# A nanobody at a mixed polar and apolar surface of a YopX domain protein

The target, a YopX protein domain-containing protein from Paenibacillaceae, presents a site where acidic side chains, aromatic rings and exposed backbone lie close together. A nanobody must cover the apolar parts while giving new partners to the polar groups it strips of water. All structures and binding outcomes described here are computed, and none has been measured.

Target sequence: MRKIILKAVDEFDKKLYSVSAIDFKKNKISVQFKGNLENVYEFEDICIIQSTEMIDNNGNEVYESDLLSDGVKTFCINYNKSKGLYCGTEVNSVEEESLEVLLRRRFIVVGNFYTEKAR

Starting nanobody: QVQLVESGGGLVQAGGSLRLSCAASGSRRRFGYMGWYRQAPGKQREVVATSVGGGLIDYADSVKGRFTISRDNDKNTVDLQMNNLKPEDTADYYCRAMKLTFLAELEDYWGQGTQVTVSS

Structure prediction before any mutation:
Amino acid sequence: MRKIILKAVDEFDKKLYSVSAIDFKKNKISVQFKGNLENVYEFEDICIIQSTEMIDNNGNEVYESDLLSDGVKTFCINYNKSKGLYCGTEVNSVEEESLEVLLRRRFIVVGNFYTEKAR
Amino acid sequence: QVQLVESGGGLVQAGGSLRLSCAASGSRRRFGYMGWYRQAPGKQREVVATSVGGGLIDYADSVKGRFTISRDNDKNTVDLQMNNLKPEDTADYYCRAMKLTFLAELEDYWGQGTQVTVSS
């Protein structure tokens, strides 16, 4: 059974949180903050991060916003709506490549676009 | 509406220093990436210095040890301290910033540029 795996980035404290609820009527998202406590964010103040369900050569599951690298180039994983697939955008150029190709070329997760640490 | 505005360019003697600044306005969202590019007349635009995430900083080989990139994420600014400037550093300097939408779609922004001229 396919699972929905959602994380959220709090852009202020730069941490990843599990999503507990999304209210599309009010444009609000709830995350688990500490233990059983929840924080509520406006859509404008947070980024939802979905698992791509793909895995790098080191066994890391790849999420949107992950940084993937081969030691030479680094790509930020994002969803390309016009192509209907996960892509990477190279951080030092205007190059774009599909996630599938990056993983075939043995790119691995090395960090995150917003946080200081890899997940 | 996001705008990137560069400042700090100008004319400087070889061996001198300049500090470029780029301020992003019109966004509550933090940028995960901010960087500096440059383009000399008749040449392709090239990366100078970039900062992504909390600590991934990269420099072009030609500026390592002379240029320092720094960010203030609370103000959505990125600065480029340029020391020991050479005539070869003469170019238009462009700020670039990237962020993700609520649904992790990439938004990529460029400034209009600021001119740096290094005279002999």
């Amino acid at each position: 059974m396919r699972k929905i795996i959602l994380k959220a980035v709090d852009e202020f404290d730069k941490k990843l949180y599990s999503v507990s609820a999304i209210d599309f009527k009010k444009n609000k998202i709830s995350v688990q903050f500490k233990g059983n406590l929840e924080n509520v964010y406006e859509f404008e103040d947070i980024c939802i991060i979905q698992s791509t369900e793909m895995i790098d050569n080191n066994g890391n599951e790849v999420y949107e916003s992950d940084l993937l690298s081969d030691g030479v180039k680094t790509f930020c994983i994002n969803y390309n709506k016009s192509k209907g697939l996960y892509c990477g955008t190279e951080v030092n150029s205007v190059e774009e490549e599909s996630l599938e190709v990056l993983l075939r070329r043995r790119f691995i997760v090395v960090g995150n676009f917003y946080t200081e640490k890899a997940r | 509406q996001v705008q990137l505005v560069e400042s700090g360019g100008g004319l400087v003697q070889a061996g001198g220093s300049l500090r470029l600044s780029c301020a992003a306005s019109g966004s509550r969202r933090r940028f995960g990436y901010m960087g500096w590019y440059r383009q000399a007349p008749g040449k392709q635009r090239e990366v100078v210095a970039t900062s992504v995430g909390g600590g991934l900083i990269d420099y072009a080989d030609s500026v390592k040890g002379r240029f320092t990139i720094s960010r203030d994420n609370d103000k959505n600014t990125v600065d480029l301290q340029m020391n020991n400037l050479k005539p070869e550093d003469t170019a238009d300097y462009y700020c670039r910033a990237m962020k993700l939408t609520f649904l992790a779609e990439l938004e990529d922004y460029w400034g209009q540029g600021t001119q740096v001229t290094v005279s002999s």

Residues are numbered sequentially along each chain rather than by an antibody scheme, and they belong to the nanobody unless assigned to the target. Initially, CDR1 meets target E11, E44 and D45, CDR2 lies by target L67, N92 and F113, and CDR3 stretches from target F43 to K81. Each mutant is built from and compared with the reference, the best design so far.

## G53->H, G54->Y and M98->I

In CDR2, G53 forms a backbone hydrogen bond with target F113, and G54 grazes target T115 and E116. M98, in CDR3, rests on target F113.

Predicted affinity falls sharply. No reliable pose emerges, so the cause is uncertain, though rings in place of glycines may crowd the close backbone approach.

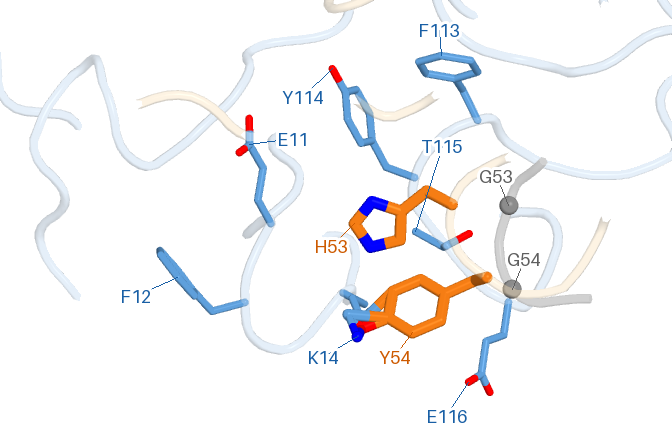
G53->H and G54->Y near target F113, T115 and E116, with old side chains gray, new ones orange and target residues blue. Here and below, any dashes link polar atoms that lie close in one sampled model; the text goes by what most predictions agree on, which may be fewer bonds.

## R30->G and M98->Q

R30, in CDR1, hydrogen-bonds to target E11 and Y114 but holds its positive charge near target K14. M98 lies against target F113.

Predicted affinity is essentially unchanged, and the reference stays. G30 keeps the backbone bond to target E11, while Q98 only brushes target F113. Relief of charge repulsion may offset the lost contacts.

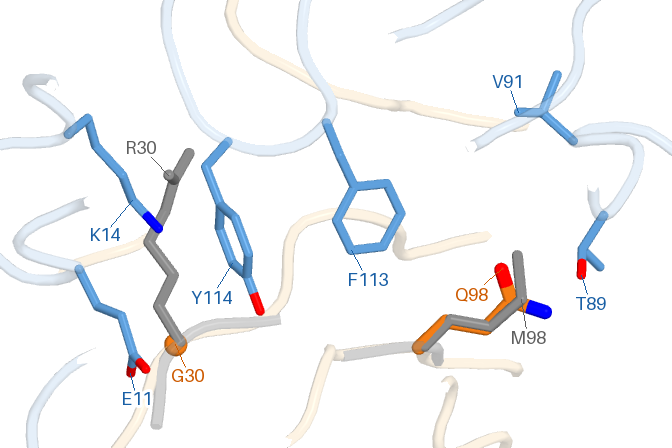
R30->G and M98->Q with target E11, K14, F113 and Y114.

## R29->Y, G53->A and L106->T

R29 hydrogen-bonds to the backbone of target F43, E44 and I46. G53 pairs with the target F113 backbone, and L106, in CDR3, covers target N78 and T89.

A large fall in predicted affinity follows, with no trustworthy pose. Tyrosine lacks arginine's charge and multiple donors, but either other replacement could be responsible.

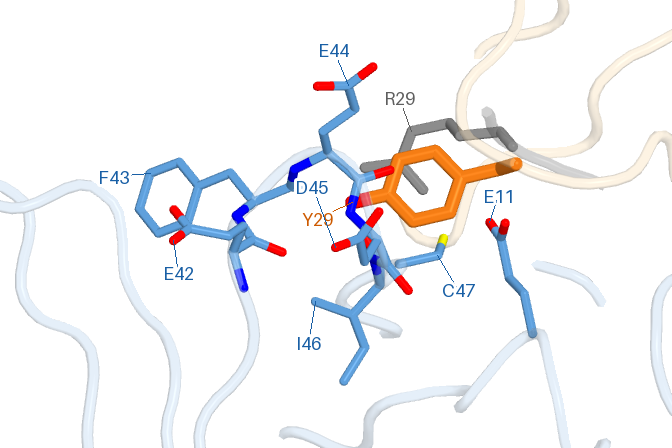
R29->Y near target F43, E44 and I46, with the mutant laid onto the reference pose.

## G32->D, R96->H and L106->D

G32, in CDR1, skims target F113 and Y114. In CDR3, R96 bonds to the target S93 backbone and L106 sits on target N78 and T89.

Predicted affinity falls steeply, and the complex cannot be placed with confidence. Added carboxylates may suit this acidic target poorly, and histidine may be too short to replace R96.

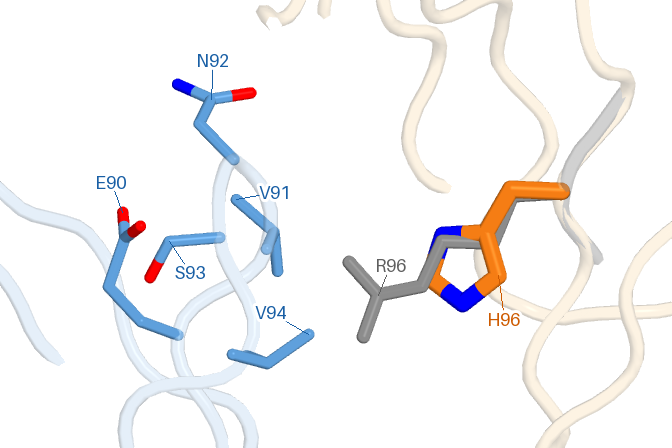
R96->H near target N92 and S93, with the mutant laid onto the reference pose.

## R28->G, G32->N and L56->I

R28, in CDR1, forms salt bridges with target E44 and D45. G32 lightly touches target F113 and Y114, as L56 in CDR2 does target L67.

The mutant's predicted affinity falls far below that of the reference. N32 settles against both aromatic residues and I56 changes little, but G28 loses contact, and neighboring R29 and R30 shed hydrogen bonds. Losing the salt bridges plausibly loosens CDR1.

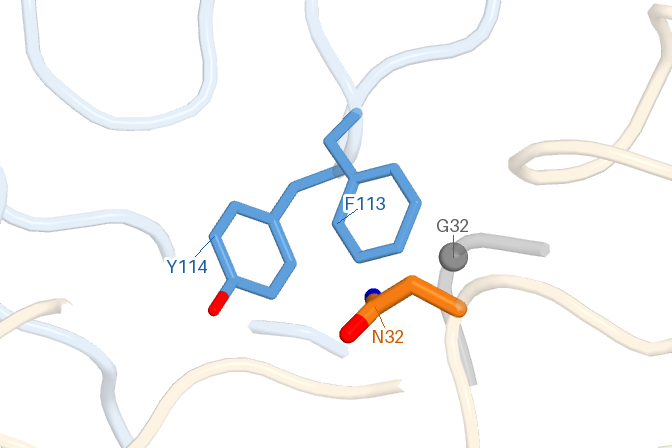
G32->N beside target F113 and Y114.

## M34->R and L106->M

M34, in CDR1, makes no persistent target contact, while L106 lies over target N78 and T89.

Predicted affinity rises, and this mutant becomes the reference. R34 also stays off the target, whereas M106 reaches target C76, N78 and F113. M98 gains target T89, although framework Y37 loses contacts. Flexible methionine may fit this patch better than branched leucine, but an indirect contribution from R34 remains possible.

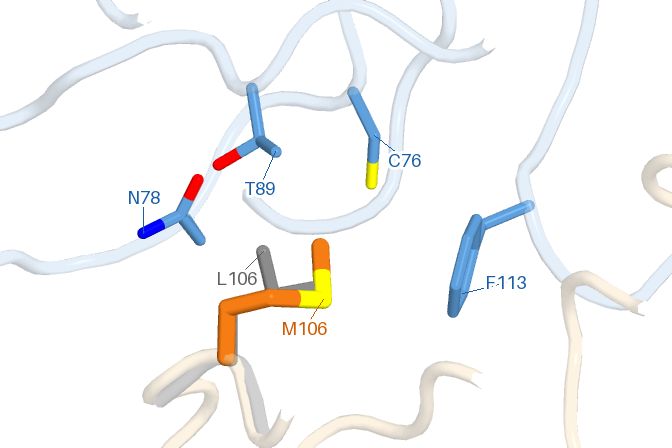
L106->M among target C76, N78, T89 and F113.

## R29->G, G55->E and A104->P

R29 now leans on target E44, and G55 in CDR2 has no lasting contact. A104, in CDR3, touches target E64 and forms a backbone hydrogen bond with target Y79.

Predicted affinity falls heavily, leaving no dependable pose. Proline has no amide hydrogen and could disrupt the backbone pairing, while the other replacements make the nanobody more negative.

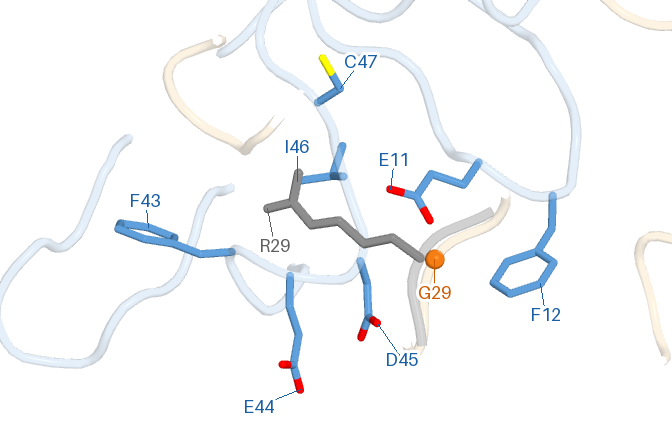
R29->G near target E11, E44 and D45.

## F102->K and A104->G

F102, in CDR3, nestles among target I29, F43, I46 and I48, bonding to the I48 backbone. A104 meets target E64 and Y79.

Here predicted affinity falls, and the reference stands. G104 retains the bond to target Y79, but K102 disengages and nearby L100 loses packing. A largely apolar pocket is probably a costly place for a charged amine.

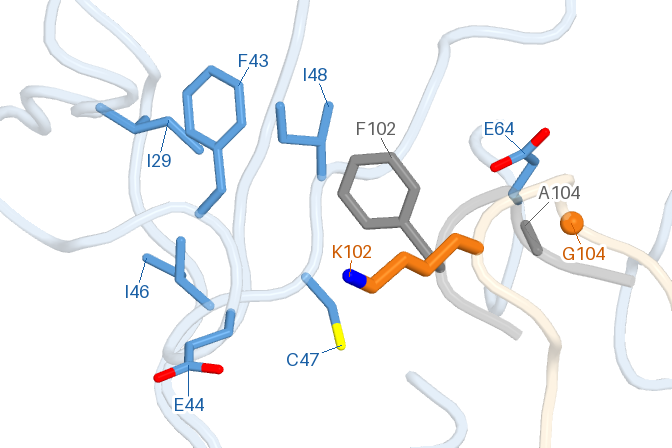
F102->K and A104->G with target I29, F43, I46, I48 and E64.

## R30->K and Y33->R

R30 contacts target E11, K14 and Y114. Y33, also in CDR1, covers target V91 and F113 and bonds to the V91 backbone.

The pair brings a severe fall in predicted affinity and no credible pose. Since position 30 has already tolerated glycine, the loss of the Y33 ring is the likelier cause.

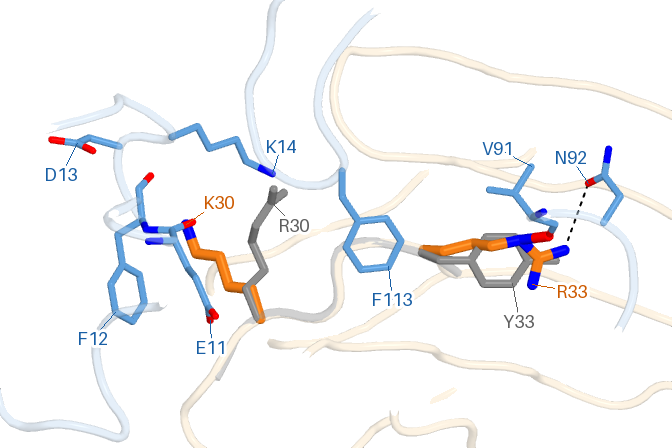
R30->K and Y33->R with target E11, K14, V91 and F113.

## R30->Y, F102->Y and E105->W

R30 lies by target E11 and K14, F102 fills the pocket beside target F43, and E105 in CDR3 rests against target K81.

Predicted affinity falls a long way, and the pose is unresolved. The Y102 hydroxyl may overfill the pocket, though added bulk at either other position could also interfere.

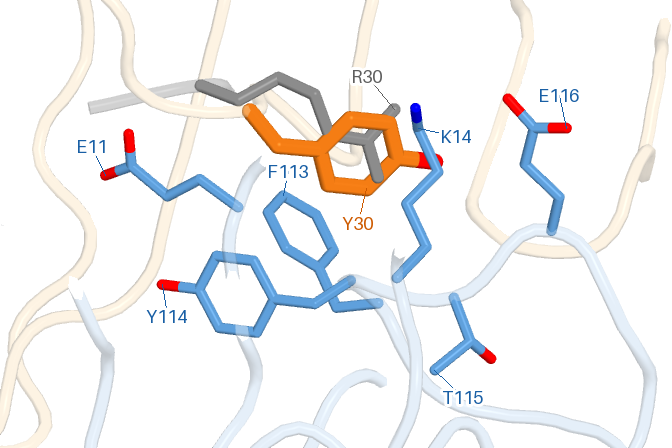
R30->Y near target E11, K14 and Y114.

## R30->G, V52->I and L56->F

R30 still sits close to the like charge of target K14. In CDR2, V52 contacts target L67, V91 and F113, while L56 grazes target L67 and T74.

With these replacements predicted affinity rises, and all are carried into a new reference. G30 keeps its backbone bond to target E11, I52 retains valine's partners, F56 makes no stable contact, and framework V47 gains target N92. Fuller apolar packing and reduced repulsion are plausible contributors, but neither is isolated.

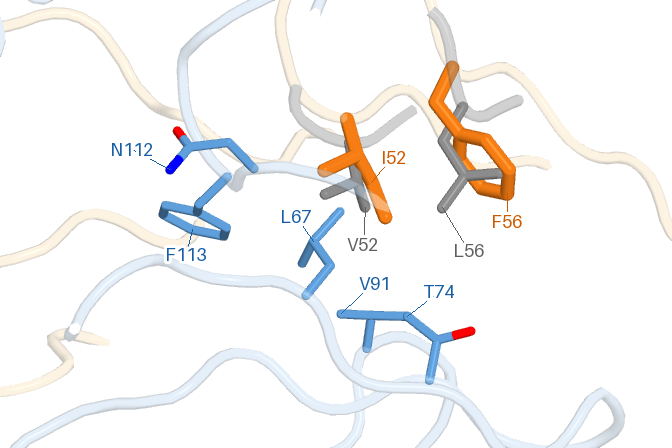
V52->I and L56->F with target L67, T74, V91 and F113.

## R28->E, G32->Y and G53->D

R28 pairs with target E44 and D45, and G32 skims target F113 and Y114. The G53 backbone now bonds to target K14 as well as F113.

Predicted affinity falls drastically, without a convincing pose. E28 would face carboxylates with a like charge, and both glycine replacements add bulk close to the target.

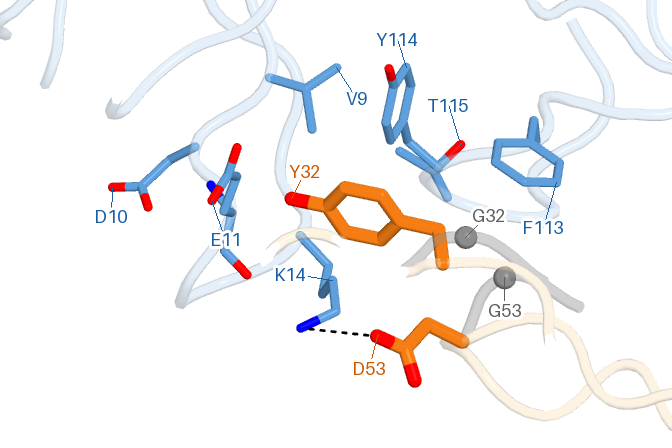
G32->Y and G53->D near target E11, K14, F113 and Y114.

## G53->L, G54->E and G55->S

Within this CDR2 glycine run, G53 bonds to target K14 and F113, G54 brushes target Y114 to E116, and G55 has no regular partner.

The result is a fall in predicted affinity. L53 spreads over target F113 to E116 but loses the backbone bonds, E54 approaches the like charge of target E116, and S55 hardly engages. The new packing apparently cannot repay those costs.

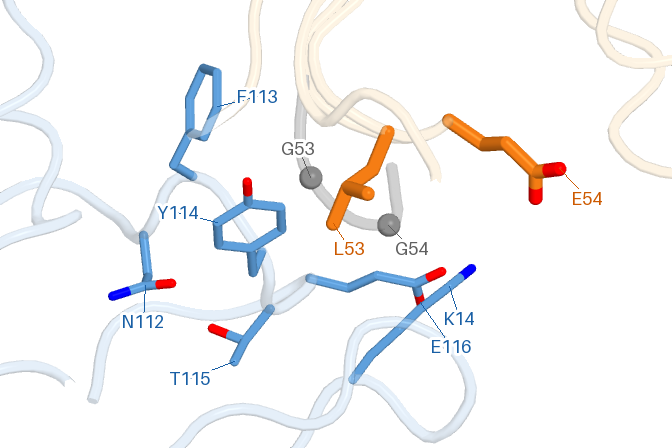
G53->L and G54->E beside target F113, Y114, T115 and E116.

## R28->K, Y33->D and G53->F

R28 bridges to target E44 and D45, Y33 covers target V91 and F113, and G53 bonds to target K14 and F113.

Predicted affinity falls by a wide margin. K28 forms no salt bridge, and D33 loses target V91. F53 packs against target E11, K14 and Y114 but gives up the F113 backbone bond. Each loss could contribute, and conserving the charge at position 28 does not preserve its contacts here.

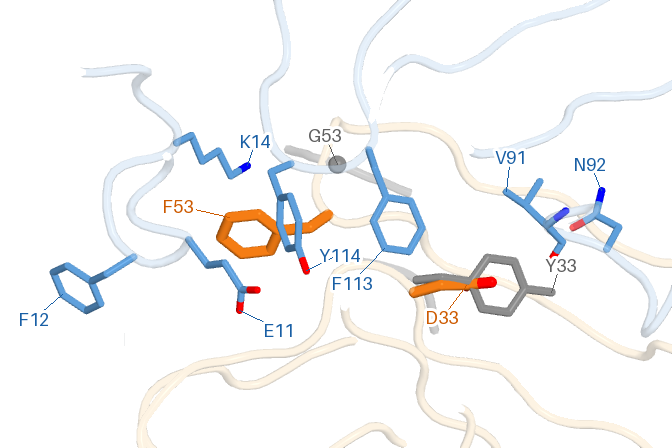
Y33->D and G53->F with target E11, K14, V91, F113 and Y114.

## M98->Q, K99->R and F102->H

In CDR3, M98 now only grazes target T89 and F113, and K99 grazes target F113 and Y114. F102 occupies the pocket lined by target I29, F43, I46 and I48.

This combination raises predicted affinity and becomes the reference. H102 hydrogen-bonds to the backbone of target F43, I46 and I48 and packs against target C47. Q98 rests on target F113, R99 remains peripheral, and Y33 shifts from target V91 to N92. Histidine probably helps by offering a compact ring that also satisfies the pocket's backbone groups, although it is not tested alone.

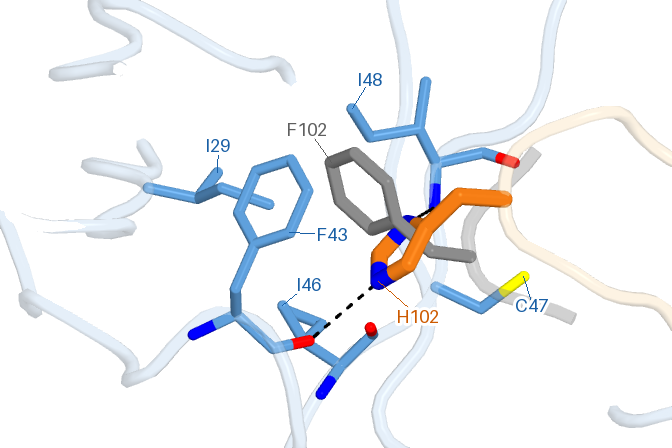
F102->H among target I29, F43, I46, C47 and I48.

## R29->H, Y33->F and H102->Y

R29 now forms a salt bridge with target E11 and lies along target E44, D45 and C47. Y33 hydrogen-bonds to target N92, and H102 to the pocket backbone.

Predicted affinity falls greatly. H29 keeps some packing but no salt bridge, F33 retains only target F113, and Y102 loses contact. The loss of polar anchors across the site is the likely explanation.

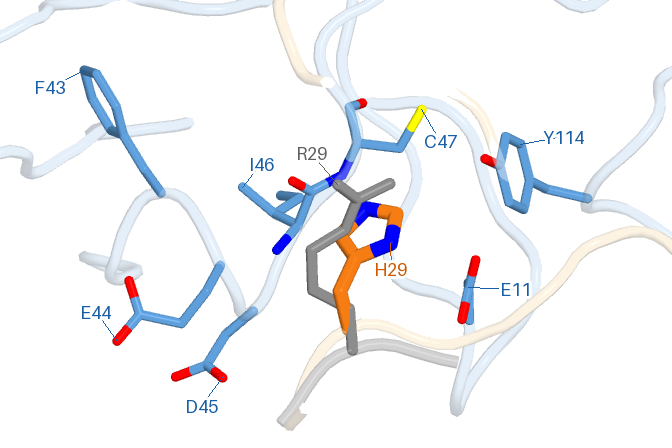
R29->H near target E11, E44, D45, I46 and Y114.

## G54->S and E105->D

G54 lightly touches target K14 and Y114 to E116, while E105 lies against target K81.

Predicted affinity holds about level, so neither replacement is kept. S54 hydrogen-bonds to target E116, and D105 forms a salt bridge with target K81. These bonds may merely replace equally good ones with water.

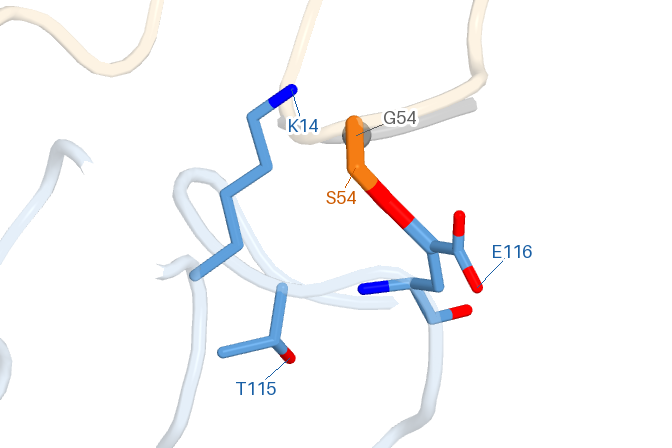
G54->S with target K14, T115 and E116.

## T50->K and G54->S

T50, in CDR2, packs against and hydrogen-bonds to target N92. G54 again has only glancing contacts around target E116.

Predicted affinity falls sharply. S54 bonds to the target E116 backbone and K50 still bonds to target N92, but Y33, V47 and position 50 all lose their packing on that asparagine. Because the previous mutant tolerates S54, the long, charged lysine is the probable cause.

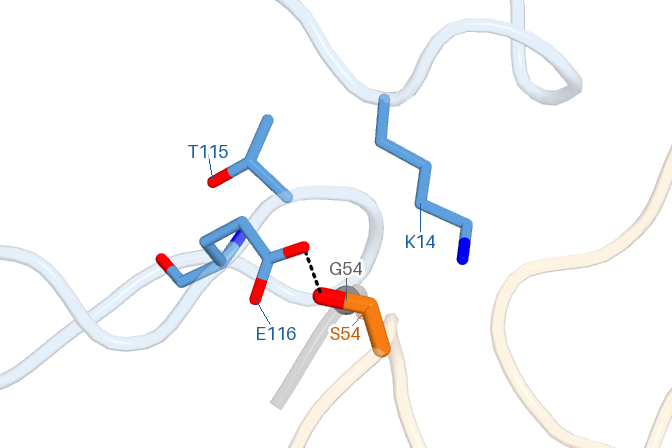
G54->S beside target K14, T115 and E116.

## The final design and what the target favors

The best design is the reference established by M98->Q, K99->R and F102->H, which also carries R30->G, M34->R, V52->I, L56->F and L106->M. Its predicted affinity is far above that of the starting nanobody, and its interface is modelled with confidence.

Final nanobody: QVQLVESGGGLVQAGGSLRLSCAASGSRRGFGYRGWYRQAPGKQREVVATSIGGGFIDYADSVKGRFTISRDNDKNTVDLQMNNLKPEDTADYYCRAQRLTHLAEMEDYWGQGTQVTVSS

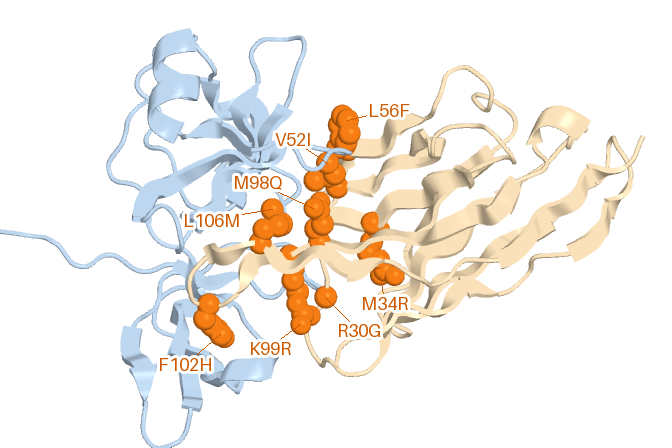
The final complex, with the target pale blue, the nanobody pale orange and side chains that differ from the start shown as orange spheres.

Because replacements come in groups, individual preferences remain inferences. The predictions favor arginines at 28 and 29 facing target E11, E44 and D45, while position 30 needs no side chain. Around target F113 they favor the ring of Y33, apolar I52 and flexible M106, with glycine at 53 allowing backbone pairing. Target N92 is best served by the hydroxyls of Y33 and a small T50, with R96 bonding to the adjacent target S93 backbone. In CDR3, they favor a compact, hydrogen-bonding ring at 102 and intact backbone bonds from L100 and A104 to target Y114 and Y79.

The predictions argue against any side chain at 53, lysine or tyrosine at 102, lysine at 50, and acidic residues facing target carboxylates. Extra polar bonds at 54 and 105 bring no evident predicted gain.